# Design review: a minibinder for a ZPR1-type zinc finger protein

The target is a zinc finger ZPR1-type domain-containing protein.

Target sequence: MELAICPVCKKQSLLLSMRTEEIPYFGKIIILTTRCENCKFKHADVFTVEIKEPLSYKIRVECEEDLNTKVIRSSSGTIIIPELGIKIEPGTHAQGFITNIEGILERIEKVLKFQLKTQKVKKLRKVKELLAKVEKMRNGKLGFTLILKDPFGNSGIISKKAKKRRLSKRELKNLKTGLIILEMTKK

Starting binder sequence: MFSEKEKEIAKFAYERMMERFENSPDFKKEFFGEKIRKLKEEGGYDVLILTDDGNSDIIKIKL

The two are predicted to dock like this:
Amino acid sequence: MELAICPVCKKQSLLLSMRTEEIPYFGKIIILTTRCENCKFKHADVFTVEIKEPLSYKIRVECEEDLNTKVIRSSSGTIIIPELGIKIEPGTHAQGFITNIEGILERIEKVLKFQLKTQKVKKLRKVKELLAKVEKMRNGKLGFTLILKDPFGNSGIISKKAKKRRLSKRELKNLKTGLIILEMTKK
Amino acid sequence: MFSEKEKEIAKFAYERMMERFENSPDFKKEFFGEKIRKLKEEGGYDVLILTDDGNSDIIKIKL
Repeated sequence: MELAICPVCKKQSLLLSMRTEEIPYFGKIIILTTRCENCKFKHADVFTVEIKEPLSYKIRVECEEDLNTKVIRSSSGTIIIPELGIKIEPGTHAQGFITNIEGILERIEKVLKFQLKTQKVKKLRKVKELLAKVEKMRNGKLGFTLILKDPFGNSGIISKKAKKRRLSKRELKNLKTGLIILEMTKK
Repeated sequence: MFSEKEKEIAKFAYERMMERFENSPDFKKEFFGEKIRKLKEEGGYDVLILTDDGNSDIIKIKL
């Protein structure tokens, strides 16, 4: 067990751990986690073991059971919910995560509640409208579409209901994946 | 035991993580700061950053 240099505190205190897992309908993945023993830094990401095409996954969520669908979002994955006009792009320090669709809605709701406190009066009506939609969606009472795009192929929606297709050249050009992730896709 | 391909992926991932953090002048704000912060408004979208336990995502909301 080797300790690496922590990018935050700069001490030789970073633990690296790696495990693999077989995921139904998706294949084998690597989960890489790092955690600093000296400070609070931690980072996790998910990678497919096999070389995968740049892919878009799409699922129609129509009932409460669909909300339990598992989602693997790598640090290169973008989540889109068209009915809300919302896009979640990986930031500079994006991590991979495994969650379900309900958990993605919970994250969106948190952001909308923040917007409720900070928006001008004109925009408050729209924010309240989106919040009401999210609440119905979380209770299985309003259908919606979840789209997940990953130019490196490390993300997926784990369901037989999910439809996948190859990302177009235009989509690849326009996706925000950070500097490092774009370099990996050219390997 | 991990295969050579799996080891190679892990090494590459670690190196990219280190490069990403070294090239991010604001990572302390994103890592230890506010969980949600508005960055800008652009083309009818509000653009926010969501930071949670070191993860940072950009949330774009069409308002």

All structures and mutation effects described here are computed predictions, not measurements.

## 1. S24E, D53I, L63Y

Binder S24 hydrogen-bonds to target H93, D53 forms a salt bridge with target K42, and L63 rests against target K123, K126 and V127. The candidate is predicted to diminish binding greatly. Y63 adds contacts with target Q115 and L130, but E24 loses the hydrogen bond and I53 the salt bridge. The polar losses may outweigh the additions, though no mutation is isolated.

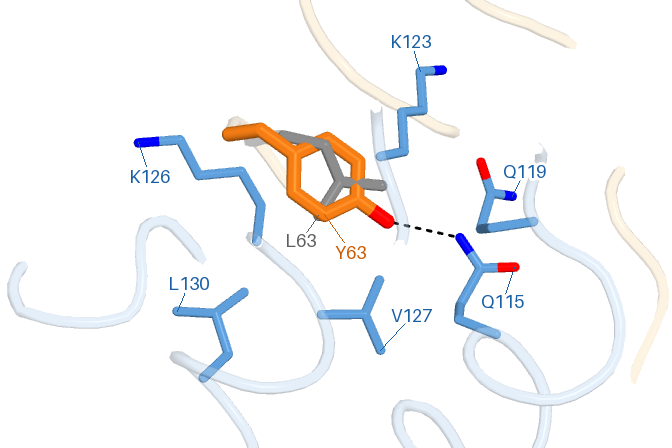
L63Y (old side chain gray, new orange) beside target Q115, K123, V127 and L130 (blue). In every panel, a dashed line is a polar contact in that particular model; the text follows the consensus of the predictions, so the two can differ.

## 2. F21Q, L48Q, D53Y, D57W

Binder F21 sits among target P7, F41, H43 and H93, and L48 against target V111, F114 and Q115. D53 and D57 pair with target K42 and R73, respectively. The result is a large predicted loss. Q21 keeps only P7, Q48 puts an amide against hydrophobic residues, and both salt bridges disappear. New packing by W57 on target F97 and R107 apparently cannot compensate.

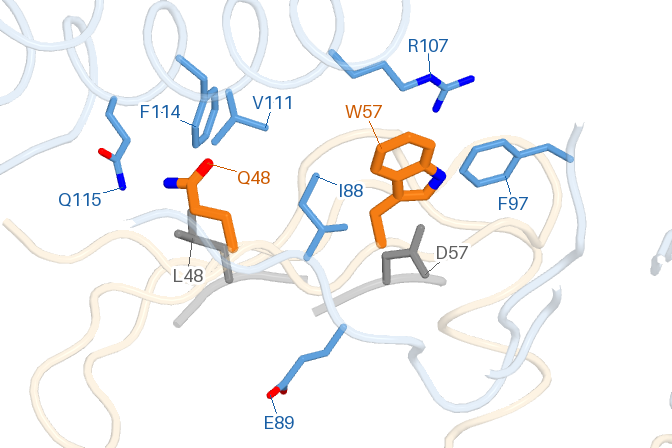
D57W and L48Q with target I88, F97, R107, V111 and F114.

## 3. F27S, E30Q, D46N

Binder F27 touches target V8 and H93, E30 hydrogen-bonds to that histidine, and D46 engages target Q115, Q119 and K123. This candidate scores far below the baseline. It cannot be placed reliably on the target, so contacts offer no explanation.

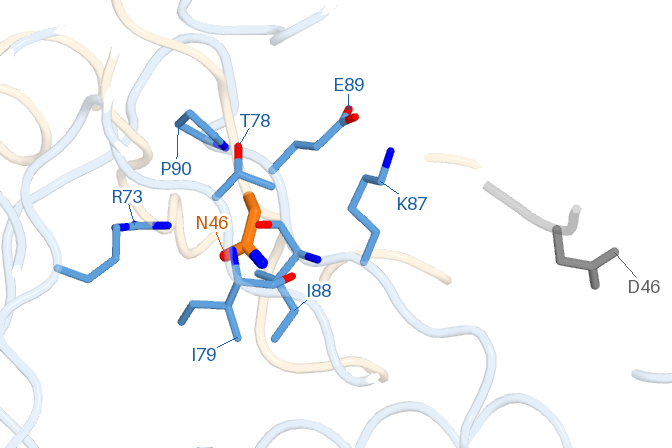
D46N overlaid on the baseline pose, with target R73, K87, I88 and E89.

## 4. F12Y, Y14R

Binder F12 has no consistent target contact, while Y14 lies against target A4, L14 and L16. Predicted binding is essentially unchanged, and the baseline stays. Y12 remains uninvolved and R14 only grazes L16, suggesting that this packing is dispensable or offset by new contacts elsewhere.

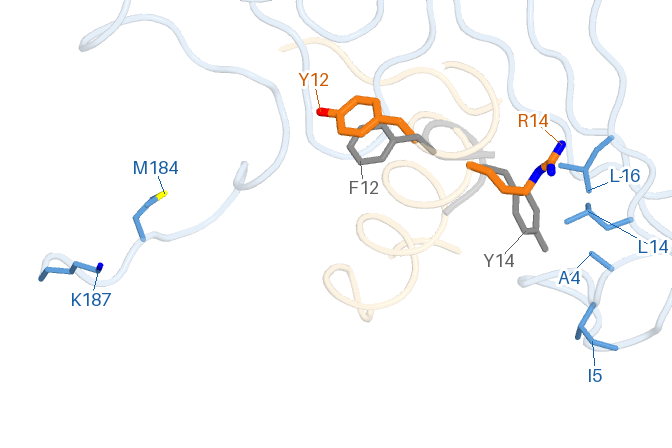
Y14R and F12Y with target A4, I5, L14 and L16.

## 5. N55T, I59K, L63Q

Binder N55 hydrogen-bonds to the target Q95 backbone, I59 contacts target I88 and V111, and L63 meets the target helix around V127. The candidate is a far poorer predicted binder, with no dependable placement. A charge at hydrophobic position 59 is a plausible but unisolated cause.

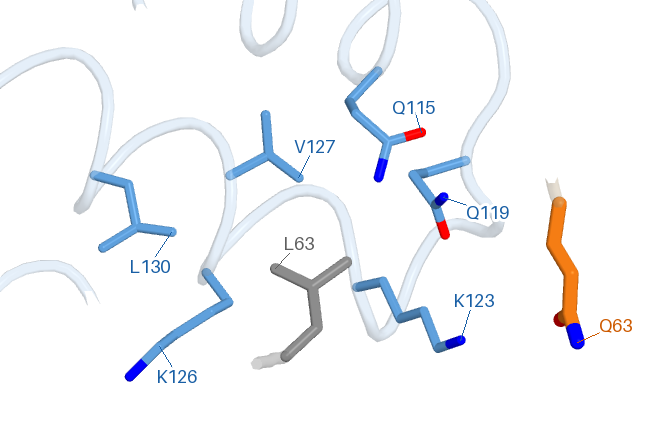
L63Q overlaid on the baseline pose, with target K123, K126 and V127.

## 6. K38L, S56T

Binder K38 sits near the like charge of target K123, and S56 makes backbone hydrogen bonds with target G91 and H93. The candidate scores about level with the baseline and is not kept. L38 brushes target F114, and T56 preserves the backbone pairing. Relieving the charge repulsion seems to offer little.

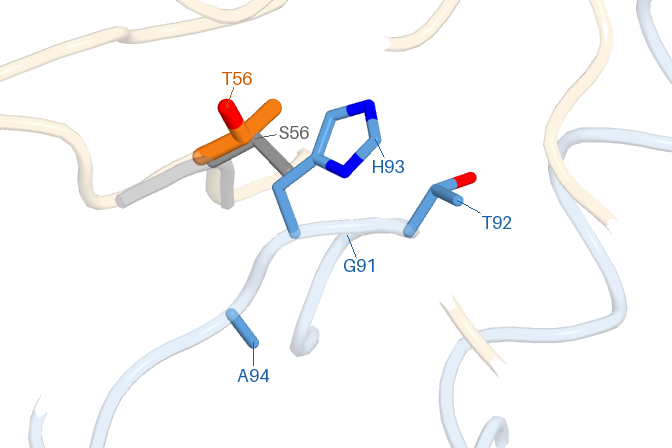
S56T with target G91, T92, H93 and A94.

## 7. E6Q, K38I

Binder E6 forms a salt bridge with target K28 and leans on target I30 and V49, while K38 neighbors target K123. The modelled interaction gets weaker. Q6 exchanges its partners for target M18, nearby helix contacts fall away, and I38 meets target F114. Since candidate 6 tolerates a similar side chain at 38, losing the glutamate is the likelier cause.

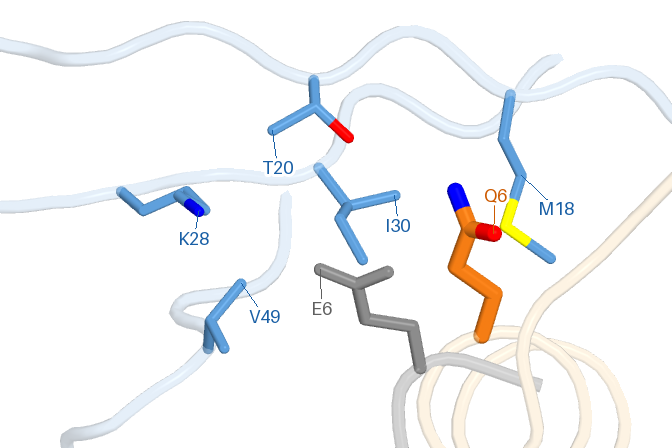
E6Q with target M18, K28, I30 and V49.

## 8. A13W, F31W, L50W

Binder A13, F31 and L50 touch target F47, F41 and R107, respectively. The three tryptophans are predicted to diminish binding sharply. No trustworthy arrangement of the complex emerges, so crowding by the bulky rings is only a guess.

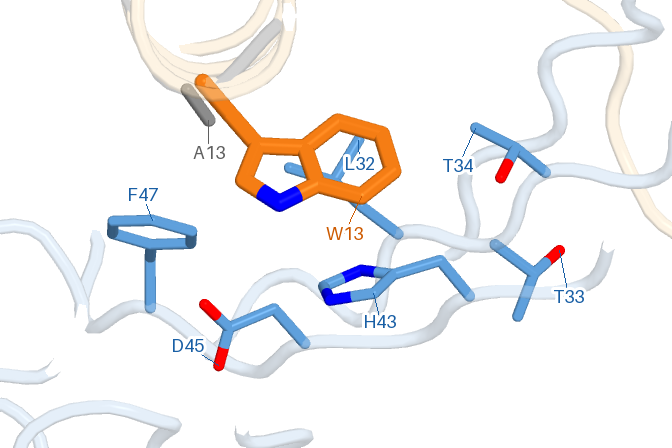
A13W with target L32, T34, H43 and F47.

## 9. F21Y, S56T

Binder F21 nestles among target P7, F41, H43 and H93, and S56 pairs with the target backbone at G91 and H93. This is a predicted gain, and both mutations enter the baseline. Y21 retains all four neighbors and adds a hydrogen bond to H43, while T56 keeps the pairing. Given the neutral result with S56T in candidate 6, the tyrosine probably contributes more.

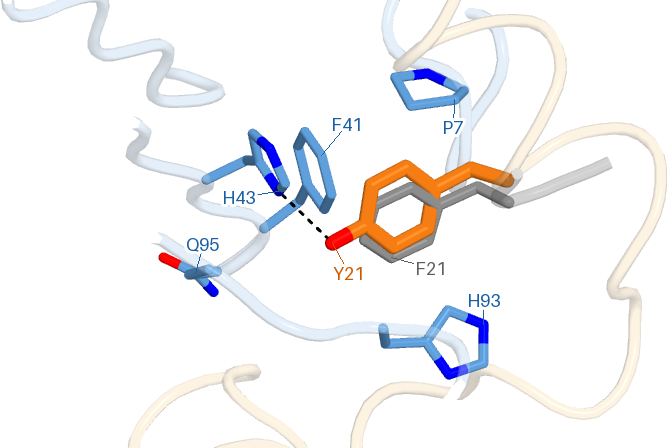
F21Y with target P7, F41, H43 and H93.

## 10. R16F, D26Y, F27T, I61Q

Binder R16 and D26 skim target L179 and H93, respectively. F27 contacts target V8, F41 and H93, and I61 contacts target I86 and L112. The modelled interaction gets much weaker. F16 settles against target F152 and L179, but T27 and Q61 lose nearly all contact, and the binder shifts. Removing two hydrophobic anchors may be responsible.

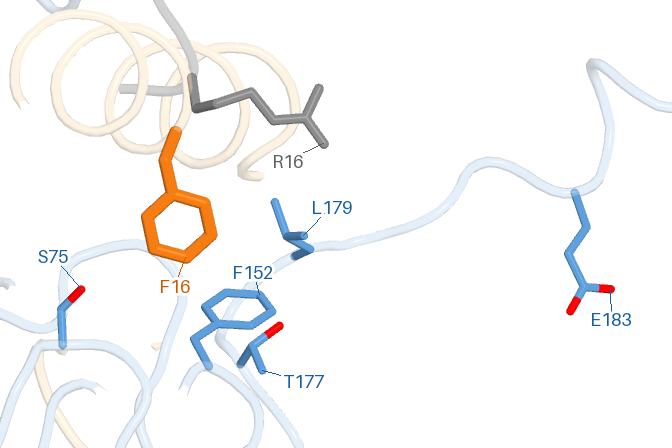
R16F with target S75, F152 and L179.

## 11. E6H, D26Q, T56S, I58M

Binder E6 pairs with target K28, D26 grazes target H93, and T56 and I58 bond to the target backbone at G91, H93 and E89. The candidate is a poorer predicted binder. The backbone bonds survive, but Q26 makes no lasting contact and H6 keeps only target I30. As in candidate 7, the missing salt bridge is the likely cost.

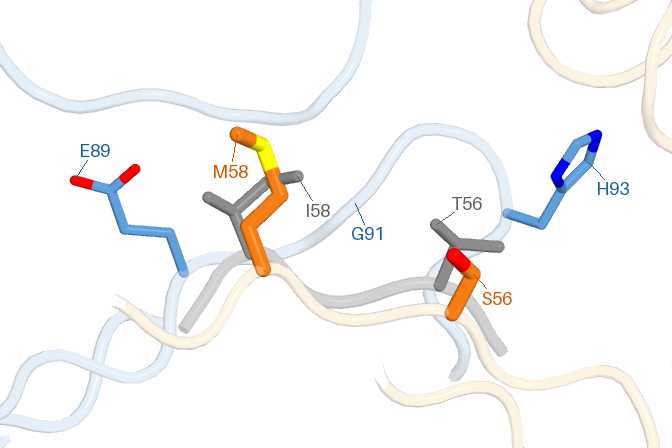
T56S and I58M with target E89, G91 and H93.

## 12. R20K, F32H, I59F

Binder R20 hydrogen-bonds to the target backbone at G91 and T92, F32 touches target K40, and I59 contacts target I88 and V111. The mutations are predicted to boost binding, and all three carry forward. K20 bonds to target H93 and A94, H32 meets target K42, and F59 additionally reaches target R107 and I108. Fuller packing by this ring may help, though credit cannot be divided. Binder D53 loses its salt bridge, which therefore looks nonessential.

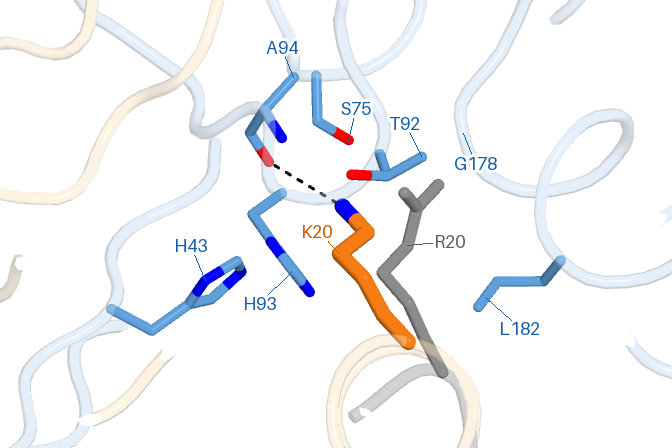
R20K with target S75, T92, H93 and A94.

## 13. A13G, K29E, I49L, D53N

Binder A13 rests on target F47, D53 lightly touches target K42 and Q95, and K29 and I49 have no stable target partners. The candidate scores above the baseline and replaces it. G13 only grazes target L32 and F47, and the other three positions gain no contacts. Binder K20 gains a hydrogen bond to target S75, while Y21 loses its own to target H43. These contacts do not clearly explain the result.

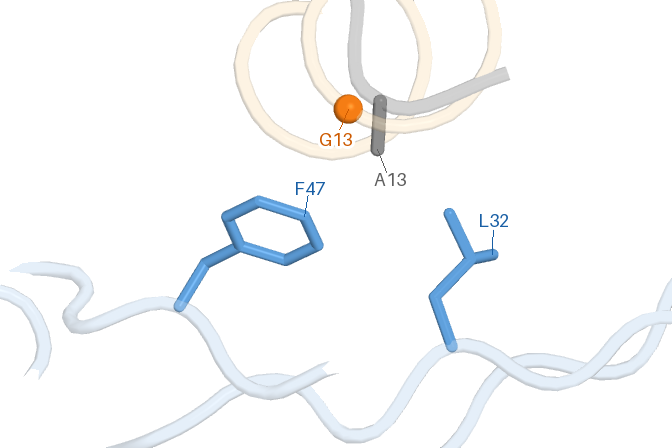
A13G with target L32 and F47.

## 14. Y21R, D46P, K60R

Binder Y21 lies among target P7, F41, H43 and H93. D46 engages target Q115, Q119 and K123, and K60 pairs with target E89. The predicted loss is large. R60 preserves its contacts, but R21 leaves H43, and both P46 and neighboring helix residue K20 of the binder lose polar bonds. Removing the aromatic ring or placing proline in a strand could each be to blame.

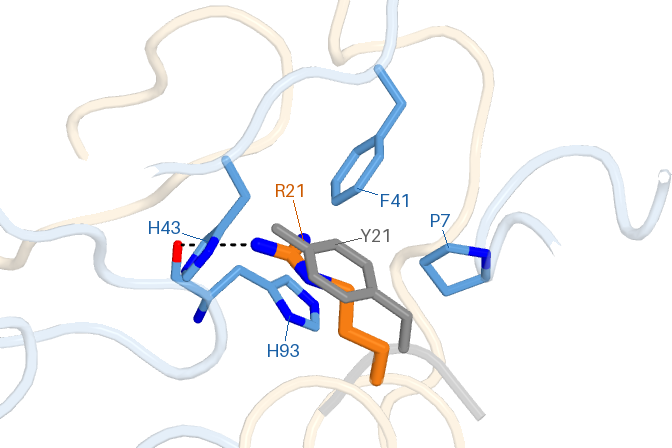
Y21R with target P7, F41, H43 and H93.

## 15. K38Y, D46R, L63T

Binder K38, D46 and L63 surround target K123, with D46 supplying a salt bridge. Predicted binding holds about steady, so the baseline stands. R46 gives up the bridge but still hydrogen-bonds to target Q115, while Y38 and T63 skim target F114 and K126. This region appears tolerant, which cautions against blaming earlier losses on positions 46 or 63 alone.

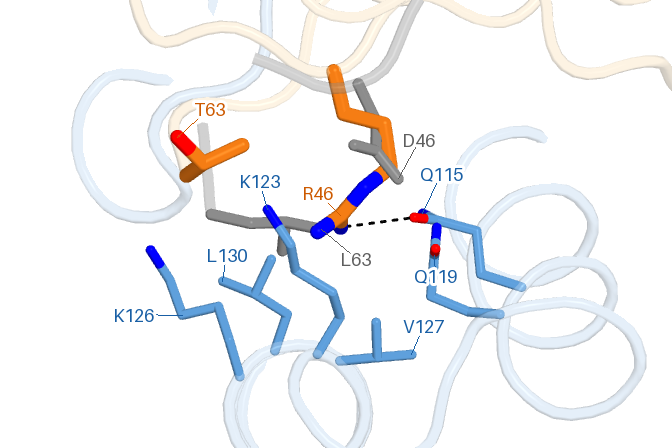
D46R and L63T with target Q115, Q119, K123 and K126.

## Final design and guidance

The best design is candidate 13: MFSEKEKEIAKFGYERMMEKYENSPDFKEEFHGEKIRKLKEEGGYDVLLLTDNGNTDIFKIKL

It carries A13G, R20K, F21Y, K29E, F32H, I49L, D53N, S56T and I59F, and is a far better predicted binder than the start, with a confidently modelled interface.

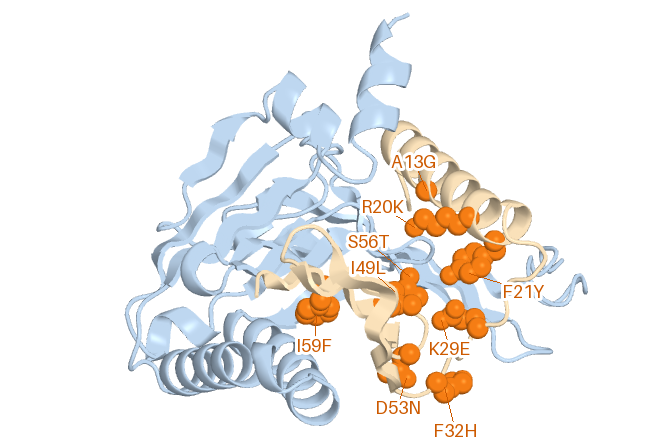
The final complex, with the target pale blue, the binder pale orange and mutated side chains as orange spheres.

On the binder helix, the predictions favor glutamate at 6 opposite target K28, a small residue at 13 near target F47, and lysine at 20 beside the target H93 loop. They also favor an aromatic ring at 21, preferably tyrosine, among target P7, F41, H43 and H93.

Along the binder's last strand, they favor backbone pairing from 56, 58, 60 and 62 to target G91, E89, K87 and G85. Hydrophobic side chains belong between these positions: phenylalanine at 59 against target I88 and V111, and isoleucine at 61 against target I86 and L112. Binder positions 12, 14 and 38 look more permissive.

The predictions argue against removing the acid at 6 or the rings at 21 and 27, making 59 or 61 polar, putting proline at 46, or adding several interface tryptophans at once. Every candidate combines mutations, so each single-position preference remains an inference.